The target is a Mog1p/PsbP-like protein from Neocallimastigaceae.

Target sequence: MQRELFGGAITAVIPEAFRDASIIREVPDNQEVYVDINTDQSIIVELLEQAEEASNDECGLYHFKQLAEDNNAENFEIIKNEDIISQDIPNIKIESIKKLVLGKQIISKFNEKDPDAQNIVNIYLAVIRVPSIETDMLISYNCPVYIGSKSSSRTQSKEGQETISDELFKQLIKSFNVVDWELFN

Starting minibinder sequence: MSVEELKEKARRAVEENPFFGSVGLLAVLQNLSDEEIERLMEGFKDDPKMLKRVKRVYKKMEKFRKRR

Backbone model:
């Protein structure tokens, strides 16, 4: 379904099963967070100042690594790092650098004492850099793989089975539309 | 709020964040004054990992913070 983000200045198609996290907790002003409580997947849109330390060619990888630091990831693996062609993100017509990074992060659960209590999270990251407004826009789709039925109410977790949707992320990016660029002024 | 209370709040925001990324810590920082954030950073100078994390997350605020 089409969602209004940042007061309607941005729109995107996010499946109905994903709920706006701001209903149940504080979300930073520069972020929109949607969570599917049945899968623990999340979609996060971040609006950041352009990271000047990262070149245009490296901005996708740079931001993926920064997210790994934010997640306190023990390790990560890059599966894809490539440009997004205009046909795949047709609503972003302003001159921009568009990178797709697909990777895995190995994240120890917070508050877990057992060294075997790690999560593998598959992450799709789109970085849209718009130099004219000195902005890096980040769209992440986080797909954790769980084994811990005891640690949550999800007793029917998909142990040994990953739930990944390339198609979800492609449709999210294809729909992503900045309706009002004044958001960035 | 004391430096030790700020540090504990920041640690909990990282540890108890159920979403990925910087959501929890950034939400804490955006409710602090610049002076409080400077005190927090000084308080973490013995903890380089937390200091680096706080600095990185604080930088994410720059685009919108001055409008509040």
């Amino acid at each position: 379904m089409q969602r209004e983000l940042f007061g309607g200045a941005i729109t995107a198609v996010i499946p109905e099963a994903f709920r706006d996290a701001s209903i149940i907790r504080e979300v930073p002003d520069n972020q929109e967070v949607y969570v599917d409580i049945n899968t623990d997947q999340s979609i996060i849109v971040e609006l950041l100042e352009q990271a000047e330390e990262a070149s245009n060619d490296e901005c996708g990888l740079y931001h993926f690594k920064q997210l790994a630091e934010d997640n306190n990831a023990e390790n990560f693996e890059i599966i894809k790092n490539e440009d997004i062609i205009s046909q795949d993100i047709p609503n972003i017509k302003i001159e921009s650098i568009k990178k797709l990074v697909l990777g895995k992060q190995i994240i120890s659960k917070f508050n877990e004492k057992d060294p075997d209590a790690q999560n593998i999270v598959n992450i799709y990251l789109a970085v849209i850099r718009v130099p004219s407004i000195e902005t890096d826009m980040l769209i992440s789709y986080n797909c954790p793989v769980y084994i811990g039925s005891k640690s949550s109410s999800r007793t029917q977790s998909k142990e040994g089975q990953e739930t990944i949707s390339d198609e979800l992320f492609k449709q999210l990016i294809k729909s992503f539309n900045v309706v009002d660029w004044e958001l960035f002024n | 709020m004391s430096v030790e209370e700020l540090k504990e709040k920041a640690r909990r925001a990282v540890e108890e964040n159920p979403f990925f990324g910087s959501v929890g810590l950034l939400a804490v920082l955006q409710n602090l004054s610049d002076e409080e954030i400077e005190r927090l950073m000084e308080g973490f100078k013995d903890d380089p990992k937390m200091l680096k994390r706080v600095k990185r997350v604080y930088k994410k605020m720059e685009k919108f913070r001055k409008r509040r």

The structures and binding effects below are plausible, but all were computed and none was measured.

## Variant 1

Lys60Ser, in the binder's fifth helix, and Phe64Leu, in the loop after it, had a strongly negative predicted effect. Lys60 had formed salt bridges with target Glu46 and Asp70, while Phe64 lay against target Asn30 and Leu47. The complex could no longer be modelled reliably, perhaps because the smaller side chains gave up charge pairing and surface together.

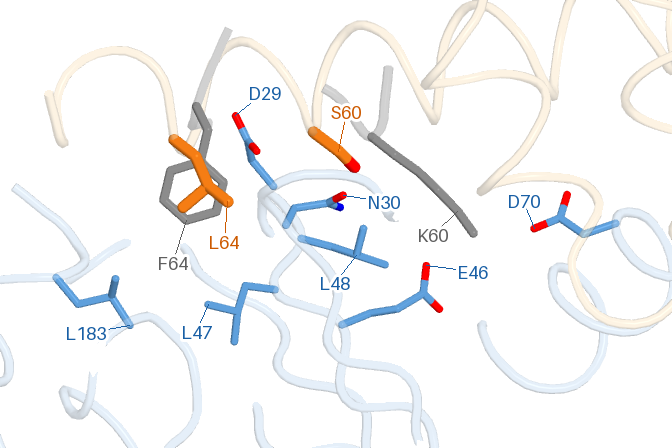
Lys60Ser and Phe64Leu near target Asn30, Glu46, Leu47 and Asp70, with old side chains gray, new ones orange and target residues blue. Throughout, dashed lines are the polar contacts of just the one model drawn; only those that persist from model to model count as bonds in the text.

## Variant 2

For Phe20Trp, in the binder's loop after helix 1, with Asn31Asp in helix 2, the predicted effect was also strongly negative. Phe20 had nestled among target Asn71, Ile107, Val121, Asn142 and Pro144, and Asn31 had hydrogen-bonded to target Glu26. No dependable binding mode emerged. Tryptophan may have been too bulky, or aspartate repelled by the glutamate.

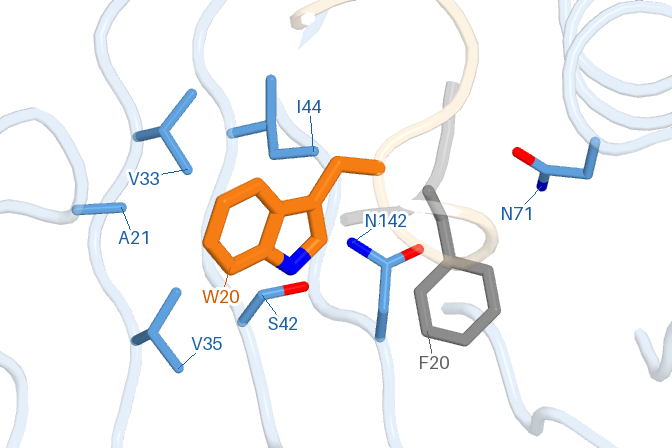
Phe20Trp with target Val33, Ile44, Asn71 and Asn142.

## Variant 3

Val14Trp in helix 1, the loop mutations Pro18Ile and Ser22Thr, and Lys60Ile together had a large negative predicted effect. Binder Val14 had no lasting contact, but Pro18 had rested against target Arg25, Ser22 had hydrogen-bonded to target Gln31, and Lys60 had supplied its salt bridges. The new placement was too uncertain to show which change mattered.

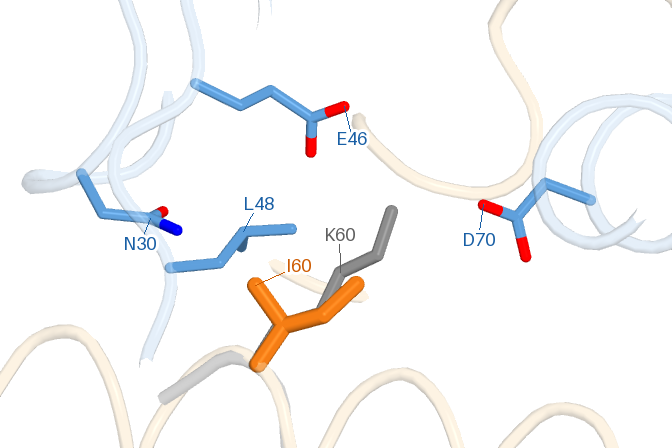
Lys60Ile laid onto the earlier pose, near target Glu46, Leu48 and Asp70.

## Variant 4

The predicted effect of Glu15Val, Asn31Lys, Lys49Tyr and Arg68His was negative. Binder Val15 (helix 1) and Tyr49 (helix 4) gained contact with target Phe110, and Lys31 paired with target Glu26. However, the terminal His68 lost arginine's salt bridge to target Asp29, and binder Pro18 and Phe19 left target Arg25. These losses may have outweighed the gains.

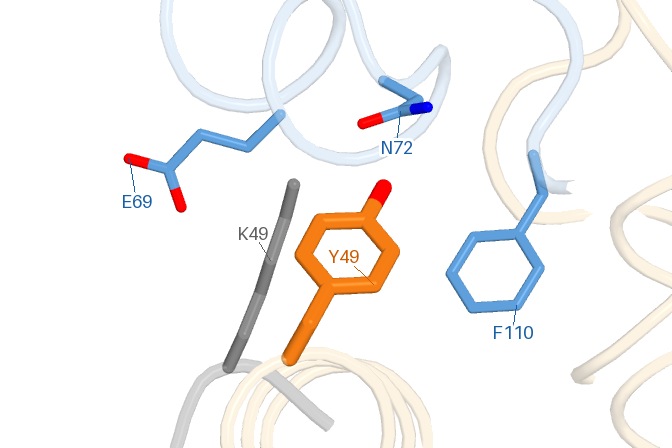
Lys49Tyr with target Glu69, Asn72 and Phe110.

## Variant 5

Leu26Tyr in helix 2 and Arg56Glu in helix 4 gave a strongly negative predicted effect. Binder Leu26 had touched target Pro28, and Arg56 had lain along target Glu69 and paired with Asp70. The model found no reliable arrangement. Placing glutamate beside those acids is a plausible cause, though the tyrosine may have contributed.

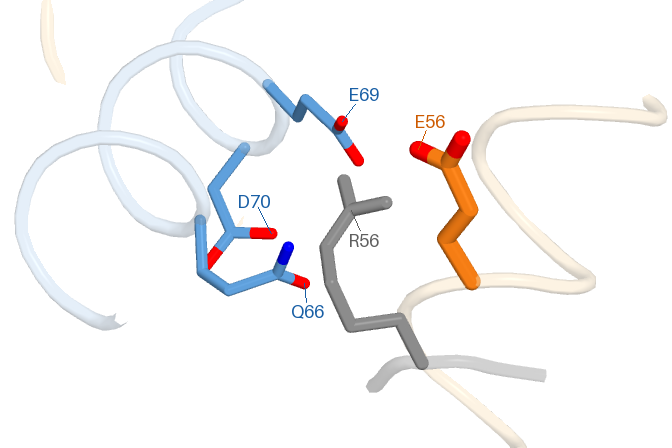
Arg56Glu with target Gln66, Glu69 and Asp70.

## Variant 6

Val23Thr and Leu26Thr in helix 2, with Lys60Tyr and Met61Gly in helix 5, had a positive predicted effect, and all were carried forward. Where valine had only grazed the target, binder Thr23 sat against target Pro28 and hydrogen-bonded to Gln31. Binder Thr26 kept the Pro28 contact, and Gly61, like methionine, made no lasting one.

Binder Tyr60 traded lysine's salt bridges for contact with target Leu48, Glu49 and Ala51, a backbone hydrogen bond with Glu49, and hydrogen bonds to Glu53 and Tyr62. A ring with a polar tip plausibly suited this mixed surface, but no mutation could be credited alone.

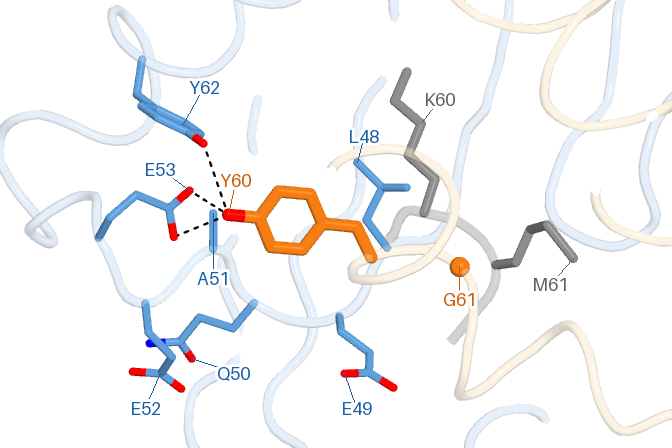
Lys60Tyr and Met61Gly with target Leu48, Glu49, Ala51, Glu53 and Tyr62.

## Variant 7

With Phe20Tyr and the helix 4 mutation Val57Tyr, the predicted effect was positive, giving a new best design so far. Binder Tyr20 kept phenylalanine's contacts with target Asn71, Ile107, Val121 and Asn142, though not Phe110. Neither residue at binder position 57 touched the target consistently. Elsewhere, binder Ser22 gained a hydrogen bond to target Gln31, and binder Arg56 one to target His63. The mutated residues' own contacts did not explain the gain.

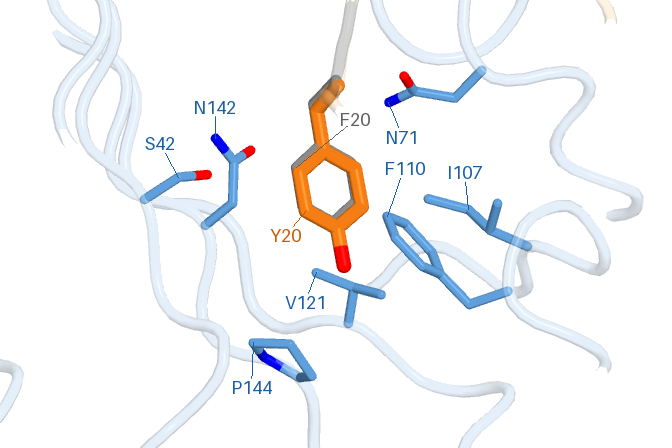
Phe20Tyr with target Asn71, Ile107, Phe110, Val121 and Asn142.

## Variant 8

Thr23Ser, Asn31Tyr, Lys59Met and Arg68Lys produced a large negative predicted effect. Binder Ser23 lost the hydrogen bond to target Gln31, and Met59, in helix 5, lost the salt bridge to target Glu53. Binder Tyr31 still bonded to target Glu26, and position 68 remained marginal. Threonine's methyl group may have helped orient its hydroxyl, though the lost charge could also have mattered.

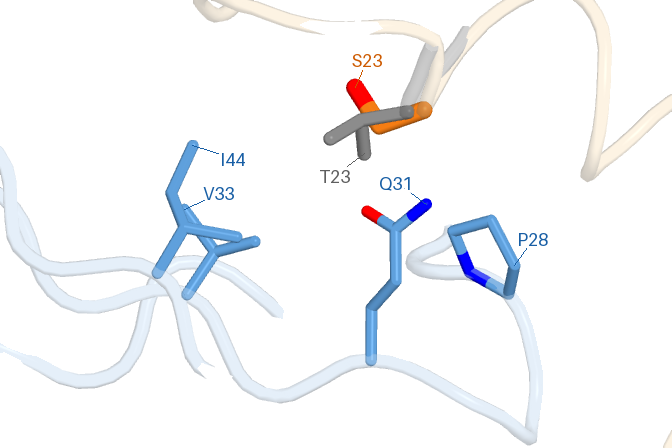
Thr23Ser with target Pro28, Gln31, Val33 and Ile44.

## Variant 9

The loop mutations Asn17Val and Ser22Pro were strongly negative in predicted effect. Binder position 17 only skimmed the target before and after. Binder Ser22 had hydrogen-bonded to target Gln31 and Glu46, whereas proline simply leaned against Asp70. Losing the hydroxyl and constraining the loop seemed the likelier explanation.

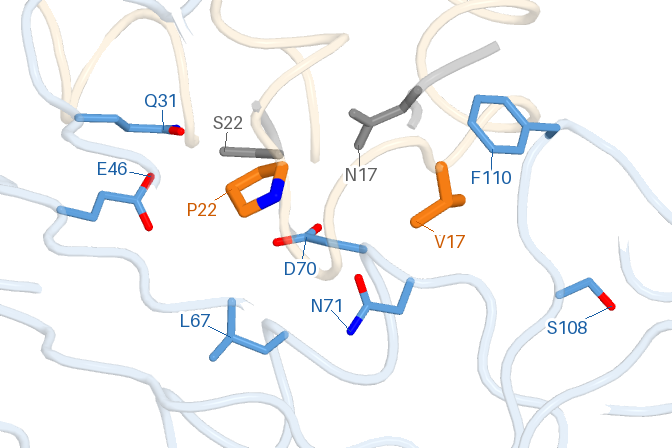
Ser22Pro and Asn17Val with target Gln31, Glu46, Asp70 and Asn71.

## Variant 10

Combining Asn17Gln, Gln30Asn, Arg56Glu and Lys63Tyr had a strongly negative predicted effect. The binder shifted, and its Glu56 lost arginine's bonds to target His63 and Asp70. In helix 5, Tyr63 left lysine's site by target Glu49, Ile133 and Thr135 for Leu183 and Phe184. Binder Asn30, in helix 2, exchanged target Pro28 and Asp29 for Glu26, while Gln17 reached the backbone of target Asp70. Charge reversal at position 56 was again a suspect.

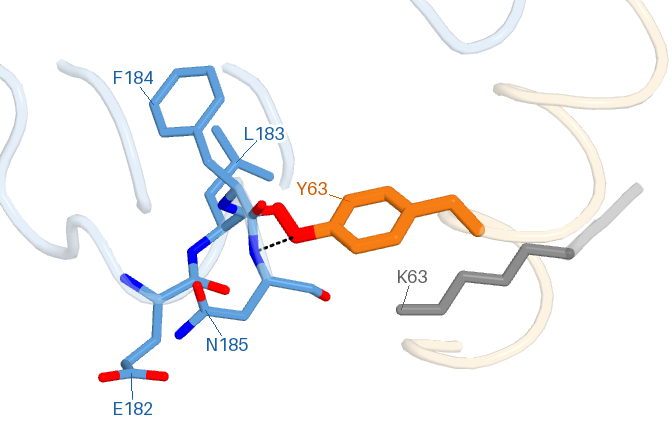
Lys63Tyr with target Leu183, Phe184 and Asn185, the old binder laid onto the new pose.

## Variant 11

Thr23Pro and the helix 4 mutation Lys52Arg had a large negative predicted effect. Binder Arg52 kept the salt bridge to target Glu69. Binder Pro23 touched target Gln31 but lost the hydrogen bond to it and the Pro28 contact, while binder Arg56 lost its pairing with target Asp70. Proline, which lacks a hydroxyl and restricts the backbone, was the more probable cause.

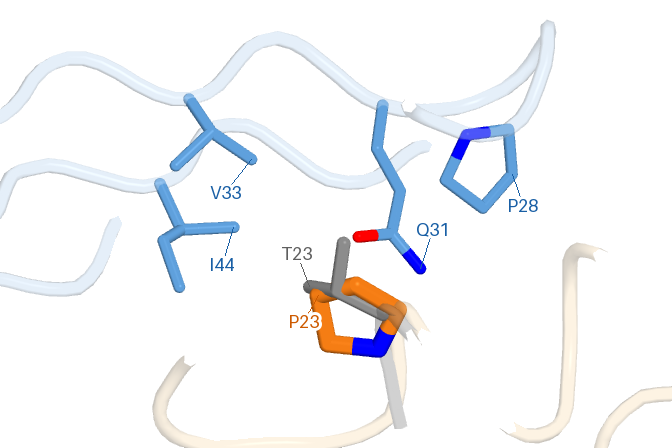
Thr23Pro with target Pro28, Gln31, Val33 and Ile44.

## Variant 12

For Ala27Trp, Gln30Ala, Tyr60Arg and Phe64Ala, the predicted effect was strongly negative. In helix 2, binder Ala27 had touched target Glu26, and Gln30 had engaged target Pro28 and the Asp29 backbone. The binder's rings at 60 and 64 had covered target Glu49 and Leu47, respectively. No trustworthy complex was obtained, possibly because so much packing changed at once.

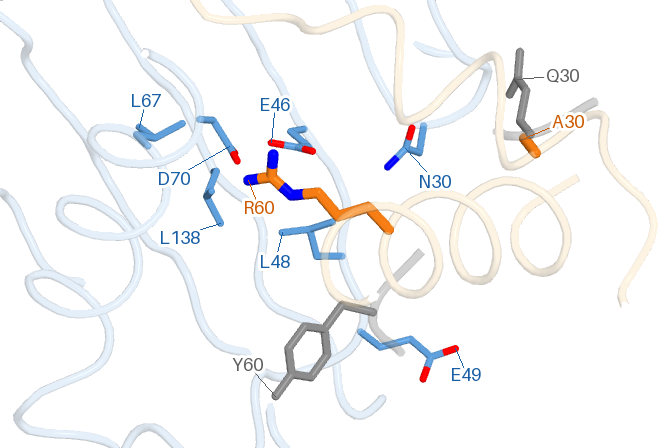
Tyr60Arg and Gln30Ala laid onto the earlier pose, near target Asn30, Glu46, Leu48 and Glu49.

## Variant 13

Asn17Glu and Ala27Val had a positive predicted effect and joined the best design so far. Binder Glu17 made no lasting contact. Binder Val27 extended alanine's contact with target Glu26 to target Val27 and Pro28, suggesting that a modestly larger hydrophobic group fitted this loop.

The surroundings changed too. Binder Tyr57 now met target Leu48 and hydrogen-bonded to Asp70, binder Ser22 switched its hydrogen bonding to that same aspartate, and binder Asn31 released target Glu26.

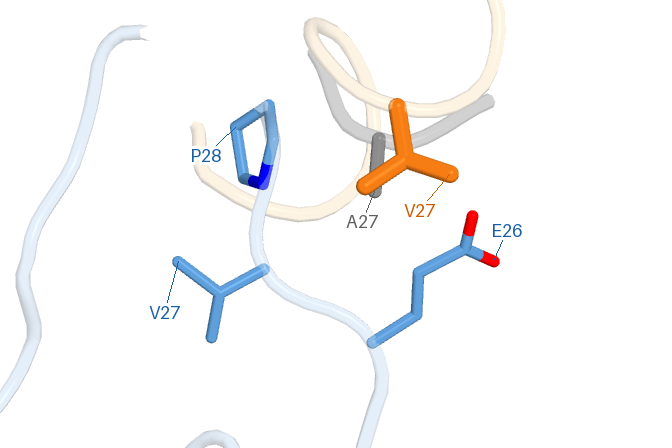
Ala27Val with target Glu26, Val27 and Pro28.

## Variant 14

A strongly negative predicted effect followed Tyr57Leu and Phe64Leu. Binder Leu57 lost tyrosine's contact with target Leu48 and its hydrogen bond to Asp70. Binder Leu64 kept target Asn30 and Leu47 but no longer reached Leu183 and Phe184. Leucine apparently lacked the reach of either ring.

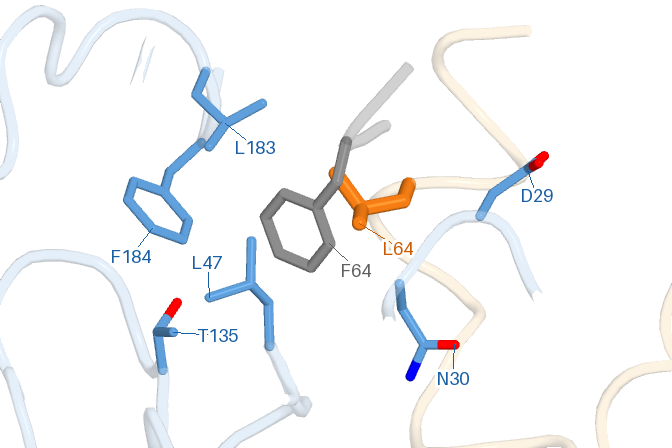
Phe64Leu with target Asn30, Leu47, Leu183 and Phe184.

## Variant 15

The predicted effect of Tyr20Asp with Phe64Tyr was large and negative. The binder shifted, and its Asp20 sat near the like charges of target Glu46 and Asp70, without the ring's contacts to Ile107 and Val121. Binder Tyr64 kept most of phenylalanine's partners, exchanging target Leu183 for Leu48, so the aspartate was probably the main problem.

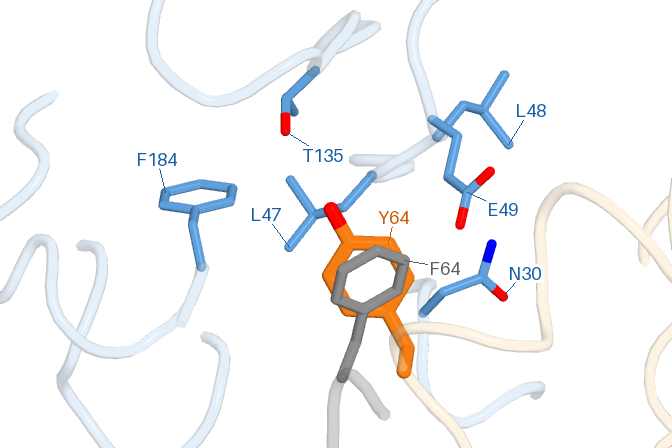
Phe64Tyr with target Asn30, Leu47, Leu48 and Phe184, the old binder laid onto the new pose.

## Variant 16

Phe64His and Arg68Gly had an essentially neutral predicted effect and were not kept. Binder His64 retained only target Phe184, while binder Tyr60 picked up target Asn30, perhaps compensating. Binder Arg68 had merely brushed target Glu32, so glycine had little contact to lose.

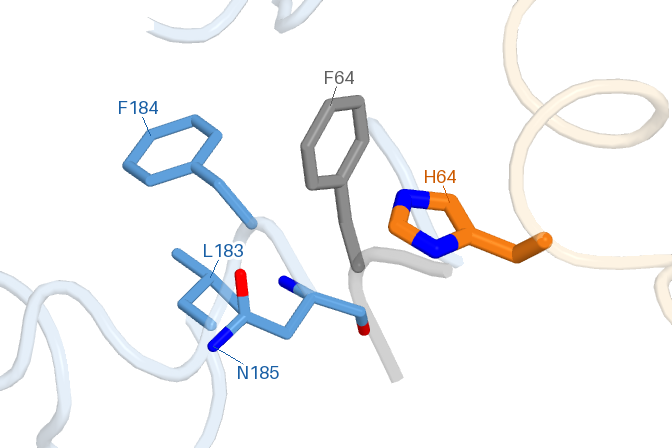
Phe64His with target Leu183, Phe184 and Asn185, the old binder laid onto the new pose.

## Variant 17

With Tyr60Glu and Phe64Val, the predicted effect was negative. Binder Glu60 kept target Leu48 and bonded to the Glu49 backbone, but lost the Leu47 contact and the hydrogen bond to Thr135. Binder Val64 gained target Asp29 and lost Phe184. Removing both rings and adding an acid to an acidic region may explain the decline.

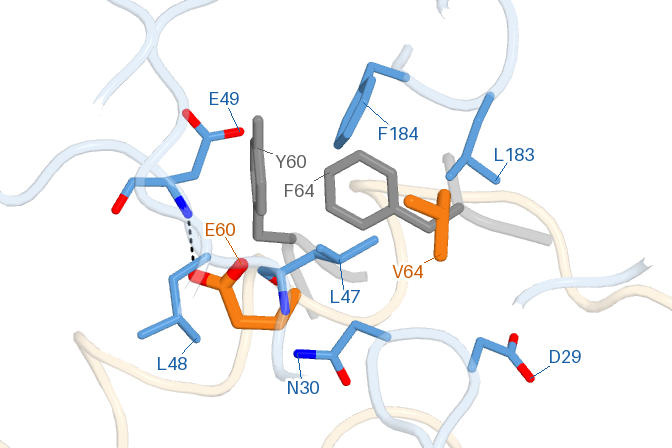
Phe64Val and Tyr60Glu with target Asp29, Leu47, Leu48, Glu49 and Phe184.

## Variant 18

Lys52Arg and Lys63Glu left predicted binding about unchanged, and neither was kept. Binder Arg52 preserved lysine's bonds to target Gln66 and Glu69 and added a salt bridge to Asp70. Binder Lys63 had by now only grazed the target's C-terminus, and glutamate made no lasting contact. This tolerance supported proline as the liability in variant 11.

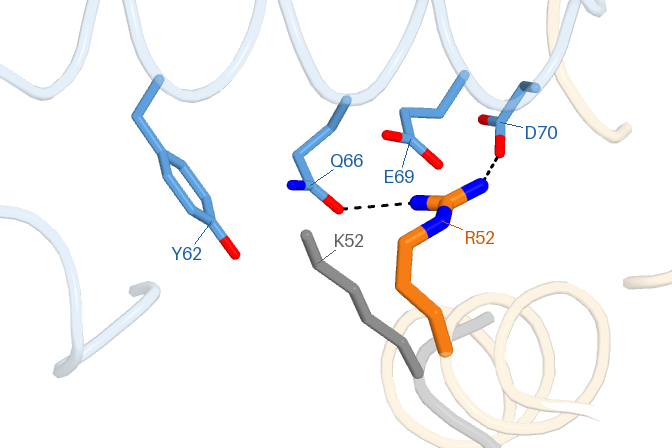
Lys52Arg with target Tyr62, Gln66, Glu69 and Asp70.

## Final design

The best design overall was variant 13, which was predicted to bind far better than the start, with a confidently modelled interface. It carried Asn17Glu, Phe20Tyr, Val23Thr, Leu26Thr, Ala27Val, Val57Tyr, Lys60Tyr and Met61Gly.

Final sequence: MSVEELKEKARRAVEEEPFYGSTGLTVVLQNLSDEEIERLMEGFKDDPKMLKRVKRYYKYGEKFRKRR

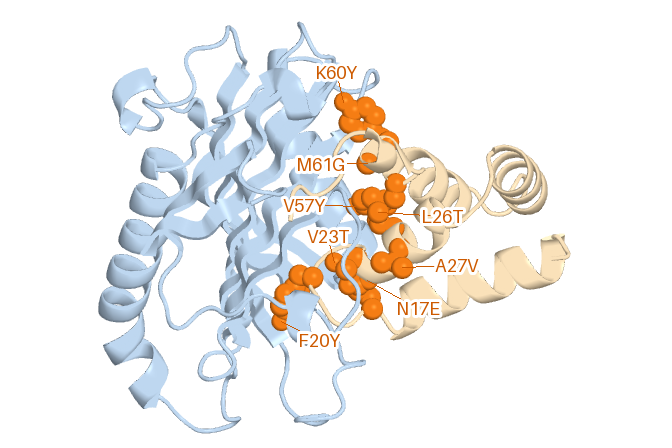
The final complex, with the target pale blue, the binder pale orange and side chains that differ from the start as orange spheres.

## What the predictions favor

Because mutations came in groups, these preferences are inferences. In the binder's first loop, the predictions favored tyrosine or phenylalanine at 20, against target Ile107 and Val121, and serine at 22 for hydrogen bonding. Binder Phe19, never varied, covered target Val33 and Val35. Around target Pro28, they favored threonine at binder position 23, bonding to target Gln31, with compact side chains at 26 and 27 and glutamine at 30.

The target's acidic Glu69 and Asp70 region suited basic binder residues at 52, 53 and 56, plus tyrosine at 57. Target Leu47, Leu48 and Glu49 suited tyrosine at binder position 60, and a ring at 64, phenylalanine or histidine, reached target Phe184. Binder positions 63 and 68 appeared to matter little in the final design.

Substitutions to avoid in the binder, judging by the company of mutations that scored poorly, are acids at 20, 56 or 60, proline at 22 or 23, tryptophan at 20 or 27, and aliphatic replacements for the rings at 57 and 64.